# Mutating a minibinder against an Archaeoglobus nuclease family protein

The target was a PD-(D/E)XK nuclease family protein from Archaeoglobus sp.

Target sequence: MKKISSGEQCIYSNFWVWAVFEDLALLGRLDAIVFEGGKAKYIIELKTSRKGLGIFEDAIVQAQVYGLCIESMGFDCSELKLVIVKVKSELVDEISPDKVKKIIIAGLLKNKVKELEKMFSRRLRVHIEDYDRKLVEEKLEFIKDYWLELRGPHPSNNPNKCKSCYYRDLCPYG

Starting binder sequence: MIFFIDGLIIFRRKDLKKYFEELKKIIESGNTYPFSLDDEDSEAYKEAFELQNREAIEFLKKNMQ

Here is the predicted structure of the unmutated complex.
């Protein structure tokens, strides 16, 4: 952790994150994180797929929660970008998860992510968005309401069928 | 009650004591490591791993009370 405060570029794989949000505890392990200038710059979440390269809201919410955790752990998130990478399992089998992480990070640092997507056409897709603390807090409040009142999740008005999939994972055994 | 999203665990603080040993095992089984875009330093890797795991476990202990 001394290297992070030094302002040097630091890259970690399989980084544990944690936070408390009201009466919730959050614990996760993000796939990769880049620190630079004493700031959290990129959180990378790698999702493998045997089928499509669609990036769904549960992956976005997961990455956003990781951002909340990093901020709660005391890191500067003012420039944080969340990077969700969807990759075909066949590509991961060819070059390993660590190689995919390294390739993506190099592309981010060189501002060449679009070139990478073209190079791996139809086997890799990258989605980048800003960390949004307010969005995360709204999602966590929704989870609390489900637990407190036993109310079913209410899908958003978005026409995306995959938004309702967030709520099927609310119970580890159901 | 525990809520799971692939790699992320969300649970009530009051349940932390009940699940502490299981969570500790999960943390201890994971690997946090620095890596370079070039080659990695195995000693820096070991130090980062041990520090990160200790801090995660200390978070759990702090919030059991």
């Amino acid at each position: 952790m001394k290297k992070i405060s030094s302002g040097e570029q630091c890259i970690y794989s399989n980084f544990w994150v944690w936070a408390v949000f009201e009466d919730l505890a959050l614990l996760g392990r993000l796939d990769a994180i880049v620190f630079e200038g004493g700031k959290a710059k990129y959180i990378i979440e790698l999702k493998t797929s045997r089928k499509g390269l669609g990036i769904f809201e549960d992956a976005i919410v997961q990455a956003q929660v990781y951002g909340l955790c990093i901020e709660s752990m005391g890191f500067d998130c003012s420039e944080l970008k969340l990077v969700i990478v969807k990759v075909k399992s066949e590509l991961v089998d060819e070059i390993s998860p660590d190689k995919v992480k390294k390739i993506i990070i190099a592309g981010l640092l060189k501002n060449k992510v679009k070139e990478l997507e073209k190079m791996f056409s139809r086997r890799l897709r990258v989605h980048i968005e800003d960390y949004d603390r307010k969005l995360v807090e709204e999602k966590l409040e929704f989870i609390k309401d489900y637990w407190l009142e036993l109310r079913g999740p209410h899908p958003s008005n978005n026409p995306n069928k995959c938004k309702s999939c967030y709520y099927r994972d609310l119970c580890p055994y159901g | 009650m525990i809520f799971f999203i692939d790699g992320l665990i969300i649970f009530r603080r009051k349940d932390l004591k009940k699940y502490f040993e299981e969570l500790k095992k999960i943390i201890e089984s994971g690997n946090t490591y620095p890596f370079s875009l070039d080659d990695e330093d195995s000693e820096a890797y070991k130090e980062a791993f041990e520090l990160q795991n200790r801090e995660a476990i200390e978070f759990l202990k702090k919030n059991m009370q």

All structures and binding effects described here came from computational prediction, not from measurement.

## The paired strand and the residues around it

The first mutant changed the binder's R to M at position 13, T to L at position 32, Y to H at position 33 and Q to L at position 52. It ranked about level with the start, which remained the working design.

In the binder's first helix, M13 kept arginine's packing on target V20, D23, L24 and A25 but lost its hydrogen bond to the target E22 backbone. Loop positions 32 and 33 gave up their hydrogen bonds to target S13, N14 and D98, and binder L52 lacked glutamine's bond to the target W16 backbone. Either these bonds mattered little together, or other effects offset their loss.

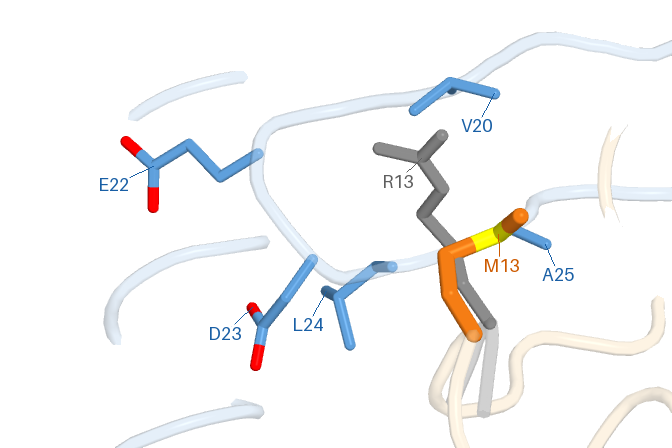
R to M at position 13 beside target V20, E22, D23, L24 and A25, with the old side chain gray, the new one orange and target residues blue. Dashes in these pictures mark polar contacts in a single prediction; the description keeps to bonds found in a majority of the models.

Next came I to S at position 9, F to Y at position 11, R to W at position 12 and E to T at position 55. Predicted binding was weaker.

In the working design, I9 and F11 of the second strand paired backbone to backbone with target L27 and A25. Binder R12 only grazed the target, while E55 in the second helix lay against target W18. The mutant could not be placed reliably, so its contacts offered no explanation. Altering so much of one strand may have disturbed the pairing.

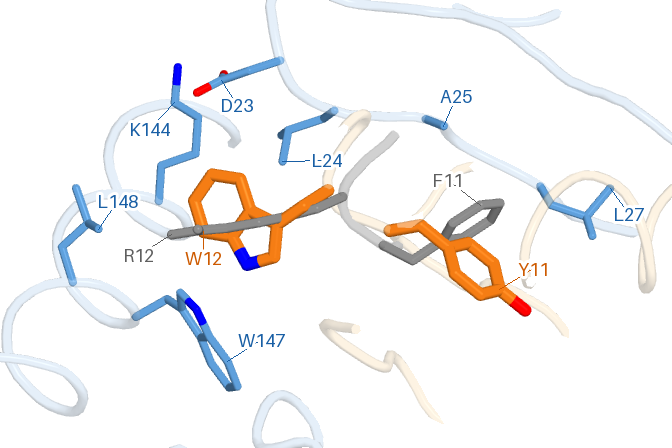
R to W at position 12 and F to Y at position 11, with target D23, A25, L27, K144, W147 and L148.

Another mutant combined L to M at position 8, I to E at position 9, R to Y at position 12 and E to R at position 40. It ranked far worse.

Binder L8 had rested on Q62, V65 and Y66 of a target helix, whereas loop residue E40 had no consistent partner. No dependable bound structure emerged for the mutant. Glutamate is charged and less suited to strands than isoleucine, making position 9 a plausible but unproven source of the loss.

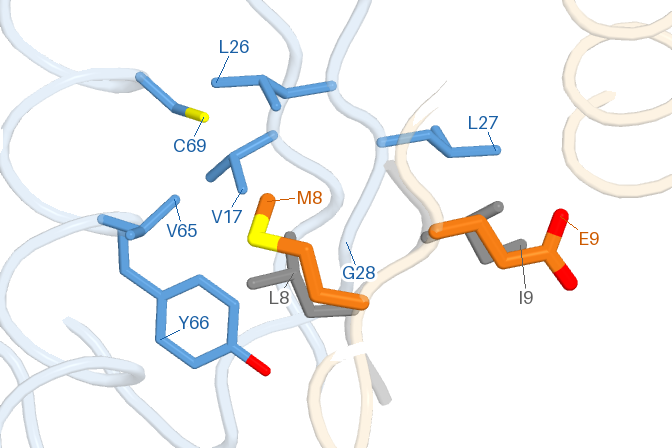
L to M at position 8 and I to E at position 9, near target L26, L27, V65 and Y66.

## The helices at target W16

The single mutation I to L at position 27 left predicted binding essentially unchanged and was not kept. From the binder's first helix, both side chains packed against target W16. They have the same size and similar hydrophobicity, so the contact seemed tolerant of different branching. New hydrogen bonds from binder N31 to target N14 and R29 brought no evident benefit.

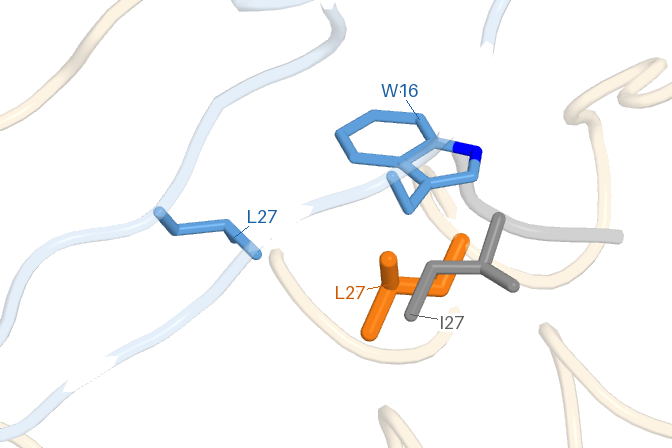
I to L at position 27, with target W16 and L27.

Changing Q to N at position 52 was predicted to improve binding greatly, and this mutant became the working design.

Glutamine, in the second helix, had touched target M1, F15 and W16 and hydrogen-bonded to the W16 backbone. Asparagine kept that bond and the packing on both aromatic residues. Elsewhere, binder A56 reached target W16, binder Y45 met target Y12 and binder I5 met target D58, although binder T32 and Y33 lost backbone-directed hydrogen bonds. Asparagine carries the same amide on a chain one carbon shorter, which may have let the helix settle more snugly.

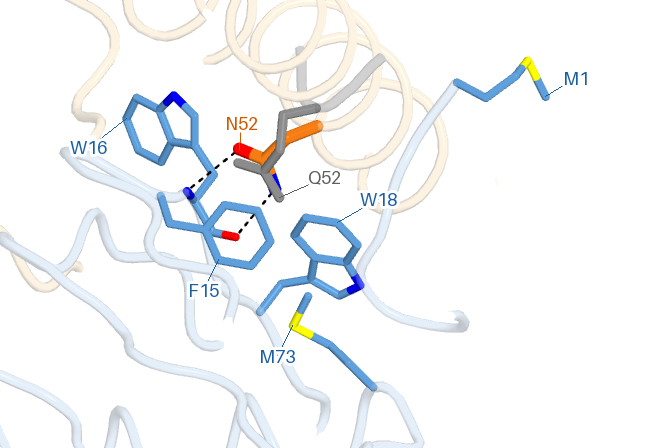
Q to N at position 52, among target M1, F15, W16, W18 and M73.

## The hairpin turn and its strands

With N52 in place, the next mutant carried D to R at position 6, I to F at position 10, I to V at position 26 and A to M at position 44. By the model, it was far less likely to bind.

Binder D6, in the turn between the strands, had formed a salt bridge with target K47 while lying near the like-charged target E45. Binder I10 had contacted target L24 and L26, and binder I26 had touched target W16. The mutant's placement was uncertain. Arginine could not have preserved a salt bridge to lysine, but altered hydrophobic packing might also have contributed.

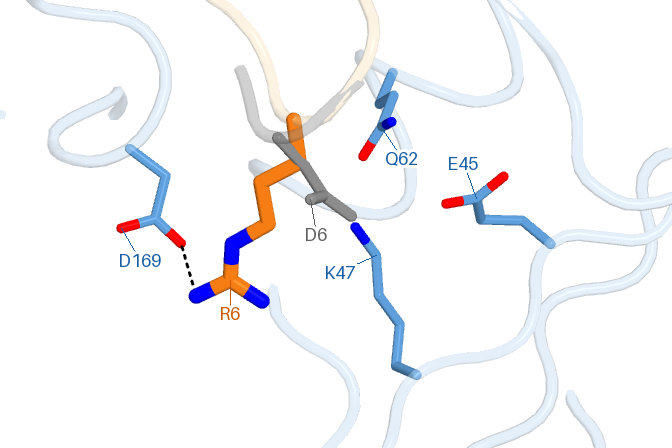
D to R at position 6, with target E45, K47, Q62 and D169.

The mutations F to E at position 4, D to L at position 6, L to Q at position 37 and A to Y at position 56 were made together. Predicted binding fell sharply.

Binder F4 had leaned on target Y167, and binder L37 on target I11 and K102. The mutations made both positions polar, removed the turn's charge and put a large ring where binder A56 had fitted against target W16 and W18. Any of these could have hurt, and the model gave no trustworthy complex to distinguish them.

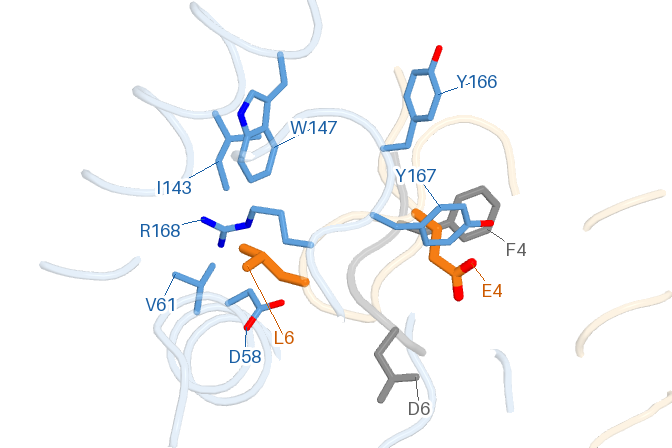
D to L at position 6 and F to E at position 4, with the mutant superimposed on the earlier design's pose near target D58, V61, W147, Y166 and Y167.

On its own, F to Y at position 11 ranked far worse than the working design. Tyrosine retained the backbone hydrogen bond with target A25 but lost phenylalanine's packing on that residue. The binder shifted, and its R13 no longer bonded to the target E22 backbone. The added hydroxyl was perhaps hard to accommodate in the original arrangement, and new hydrogen bonds elsewhere did not compensate.

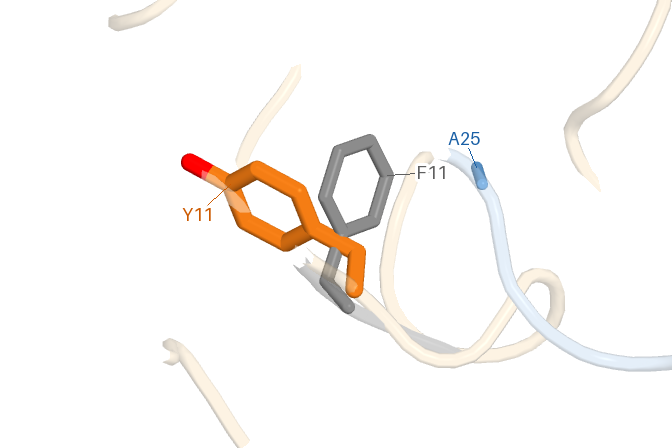
F to Y at position 11, beside target A25.

## The long loop and the second helix

Mutating Y to K at position 33 was predicted to impair binding. In the working design, this loop tyrosine only brushed target S13, N14 and D98, and lysine was similarly loose against S13 and N14. Such faint contacts did not explain the decline.

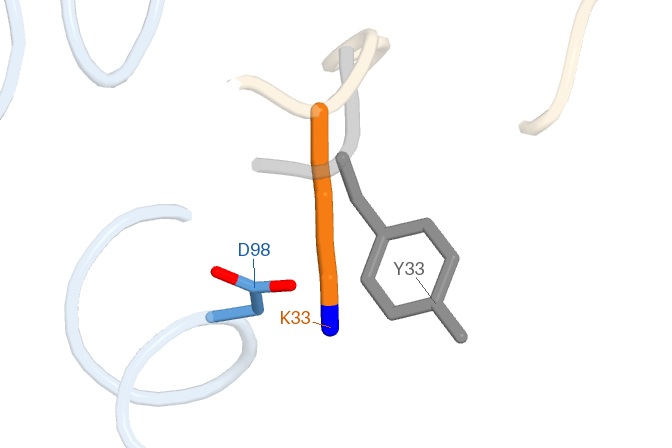
Y to K at position 33, with target D98.

With A to E at position 56, predicted binding was much weaker. Alanine had nestled against target W16 and W18, whereas glutamate made only a glancing contact with target R122. Along the same helix, binder N52 lost its bond to the target W16 backbone, and binder Y45 and A48 left target Y12. A longer, charged side chain probably fitted poorly against the tryptophans and displaced the helix.

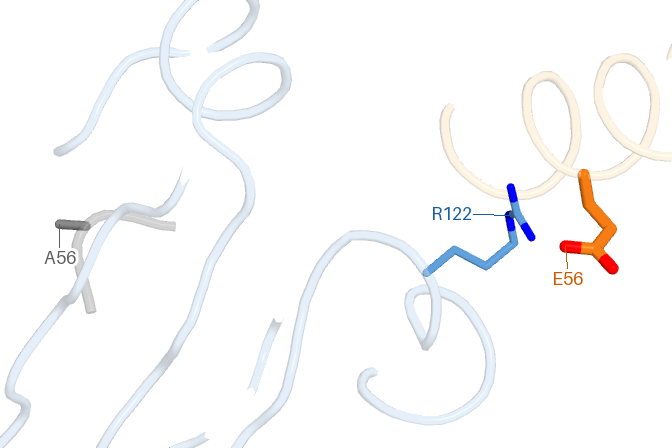
A to E at position 56 near target R122, with the old binder superimposed on the new pose.

## The hairpin's side chains and the start of the first helix

Shortening I to V at position 10 made the binder less likely to bind, by the model. Both residues touched target L24 and L26, so no lost partner accounted for the result. Valine has one carbon fewer and may have filled the space against these leucines less completely.

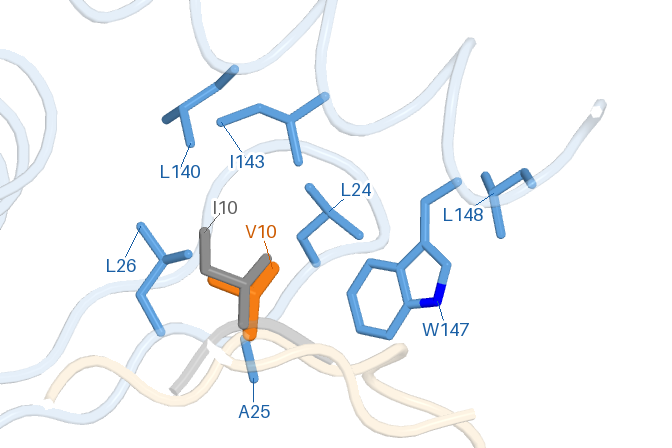
I to V at position 10, with target L24, L26, L140, I143, W147 and L148.

The next mutant joined F to R at position 4, R to K at position 13, F to L at position 35 and D to G at position 39. It ranked better and became the working design, carrying all four mutations forward alongside N52.

In the first strand, R4 packed on target Y167 as phenylalanine had, a role that suits arginine's long chain and flat charged group. Binder K13 kept the backbone bond with target D23 and the packing on V20, D23 and A25, but lost contact with target E22 and L24. In the loop, position 35 moved from target S13 and K102 to D98, and G39 dropped aspartate's marginal contact with target K102. Binder L23 also gained packing on target L27. No single mutation could be credited.

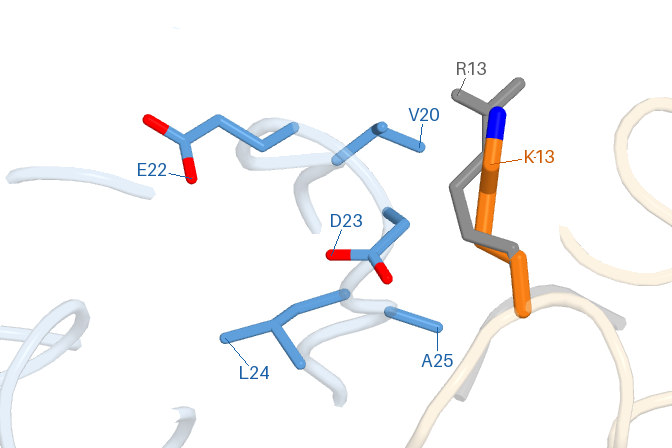
R to K at position 13, beside target V20, E22, D23, L24 and A25.

Then came I to P at position 5, L to F at position 8, I to Y at position 27 and L to E at position 51. Together they were predicted to impair binding severely.

Binder I5 had packed on target D58, V61 and Q62, with a backbone hydrogen bond to Q62, and proline held none of these contacts. Binder F8 lost leucine's contact with target Y66, while positions 27 and 51 kept their partners. Proline lacks a backbone NH and often distorts strands, so it was a likely contributor, though it was not tested alone.

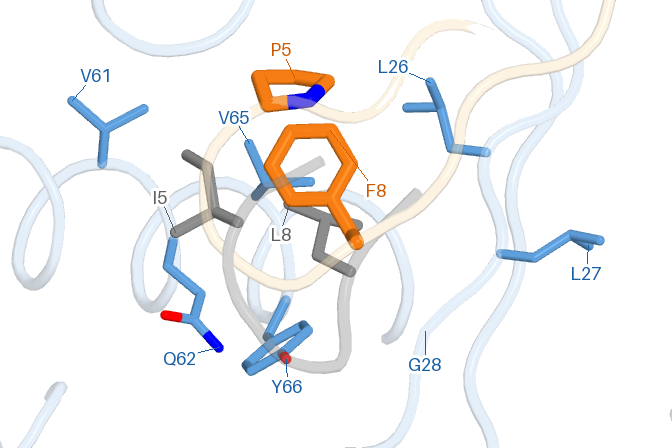
L to F at position 8 and I to P at position 5, near target L26, V61, Q62, V65 and Y66.

A mutant with I to K at position 2, I to V at position 9, F to W at position 11 and L to F at position 37 ranked far below the working design.

Binder K2 lost isoleucine's contact with target L170. Binder V9 and W11 preserved the strand pairing, but V9 no longer packed on target L27 and Y167, and the ring at position 11 moved from target A25 to L27. Binder F37 kept target K102 but lost I11 and I105. The pattern suggested that backbone pairing needed support from hydrophobic packing.

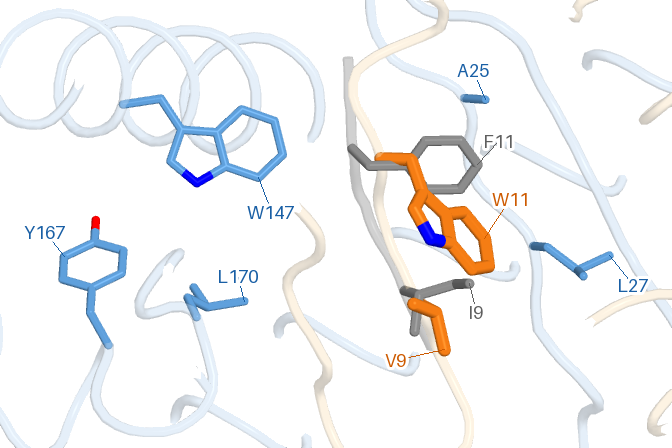
F to W at position 11 and I to V at position 9, with target A25, L27, W147, Y167 and L170.

Combining M to F at position 1, R to H at position 4, K to W at position 13 and E to I at position 55 gave much weaker predicted binding.

Binder positions 1 and 4 lost their packing on target R151 and Y167, respectively, leaving only slight contacts. Binder W13 kept lysine's partners and added a hydrogen bond to the target L24 backbone, and binder I55 stayed on target W18. The loosened N-terminal segment may have outweighed that new bond.

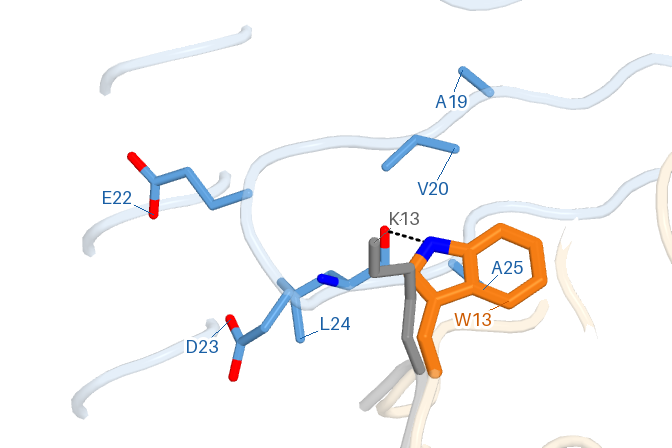
K to W at position 13, among target A19, V20, E22, D23, L24 and A25.

The mutation I to Q at position 5 ranked worse. Glutamine hydrogen-bonded to target Q62 and the D58 backbone and still packed on D58, but it lost isoleucine's packing on target V61 and Q62. Binder F3 also left target I143, and binder L23 left target L27. Polar groups must shed water to form interface bonds, so the new bonds probably did not repay the lost hydrophobic contact.

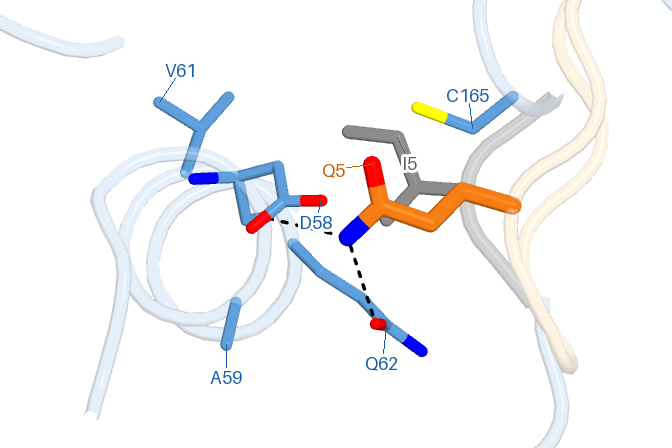
I to Q at position 5, with target D58, A59, V61, Q62 and C165.

## The interface as a whole

The best design carried Q to N at position 52, F to R at position 4, R to K at position 13, F to L at position 35 and D to G at position 39. It ranked far better than the start, and its interface was predicted with confidence.

Final binder sequence: MIFRIDGLIIFRKKDLKKYFEELKKIIESGNTYPLSLDGEDSEAYKEAFELNNREAIEFLKKNMQ

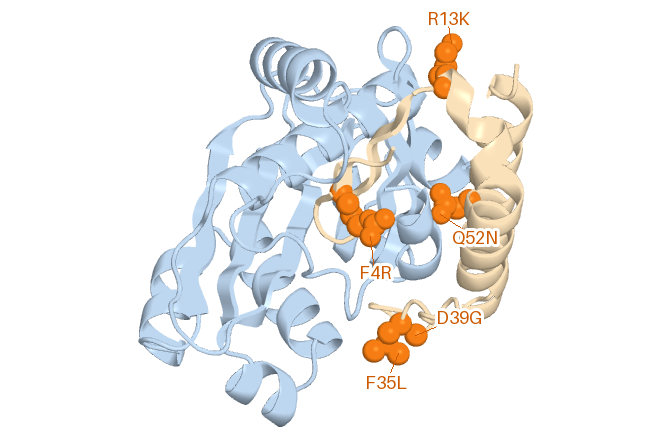
The whole final complex, with the target pale blue, the binder pale orange and side chains that differ from the start as orange spheres.

The predictions favored a hairpin whose backbone paired with target A25, L27 and R29, supported by closely fitting hydrophobic side chains. Single mutations supported isoleucine at binder position 5 against target V61, isoleucine at 10 against target L24 and L26, and phenylalanine at 11 against target A25. Evidence for binder D6, L8, I9 and L37, and for the set of R4, K13, L35 and G39, came only from combined mutations and was less certain.

At target F15, W16 and W18, the model preferred short side chains on the binder's second helix: asparagine at 52, bonded to the target backbone, and alanine at 56. Binder position 27 accepted either isoleucine or leucine. The predictions argued most clearly against glutamate at 56 and tyrosine at 11, and also against valine at 10, lysine at 33 and trading hydrophobic packing for hydrogen bonds at 5.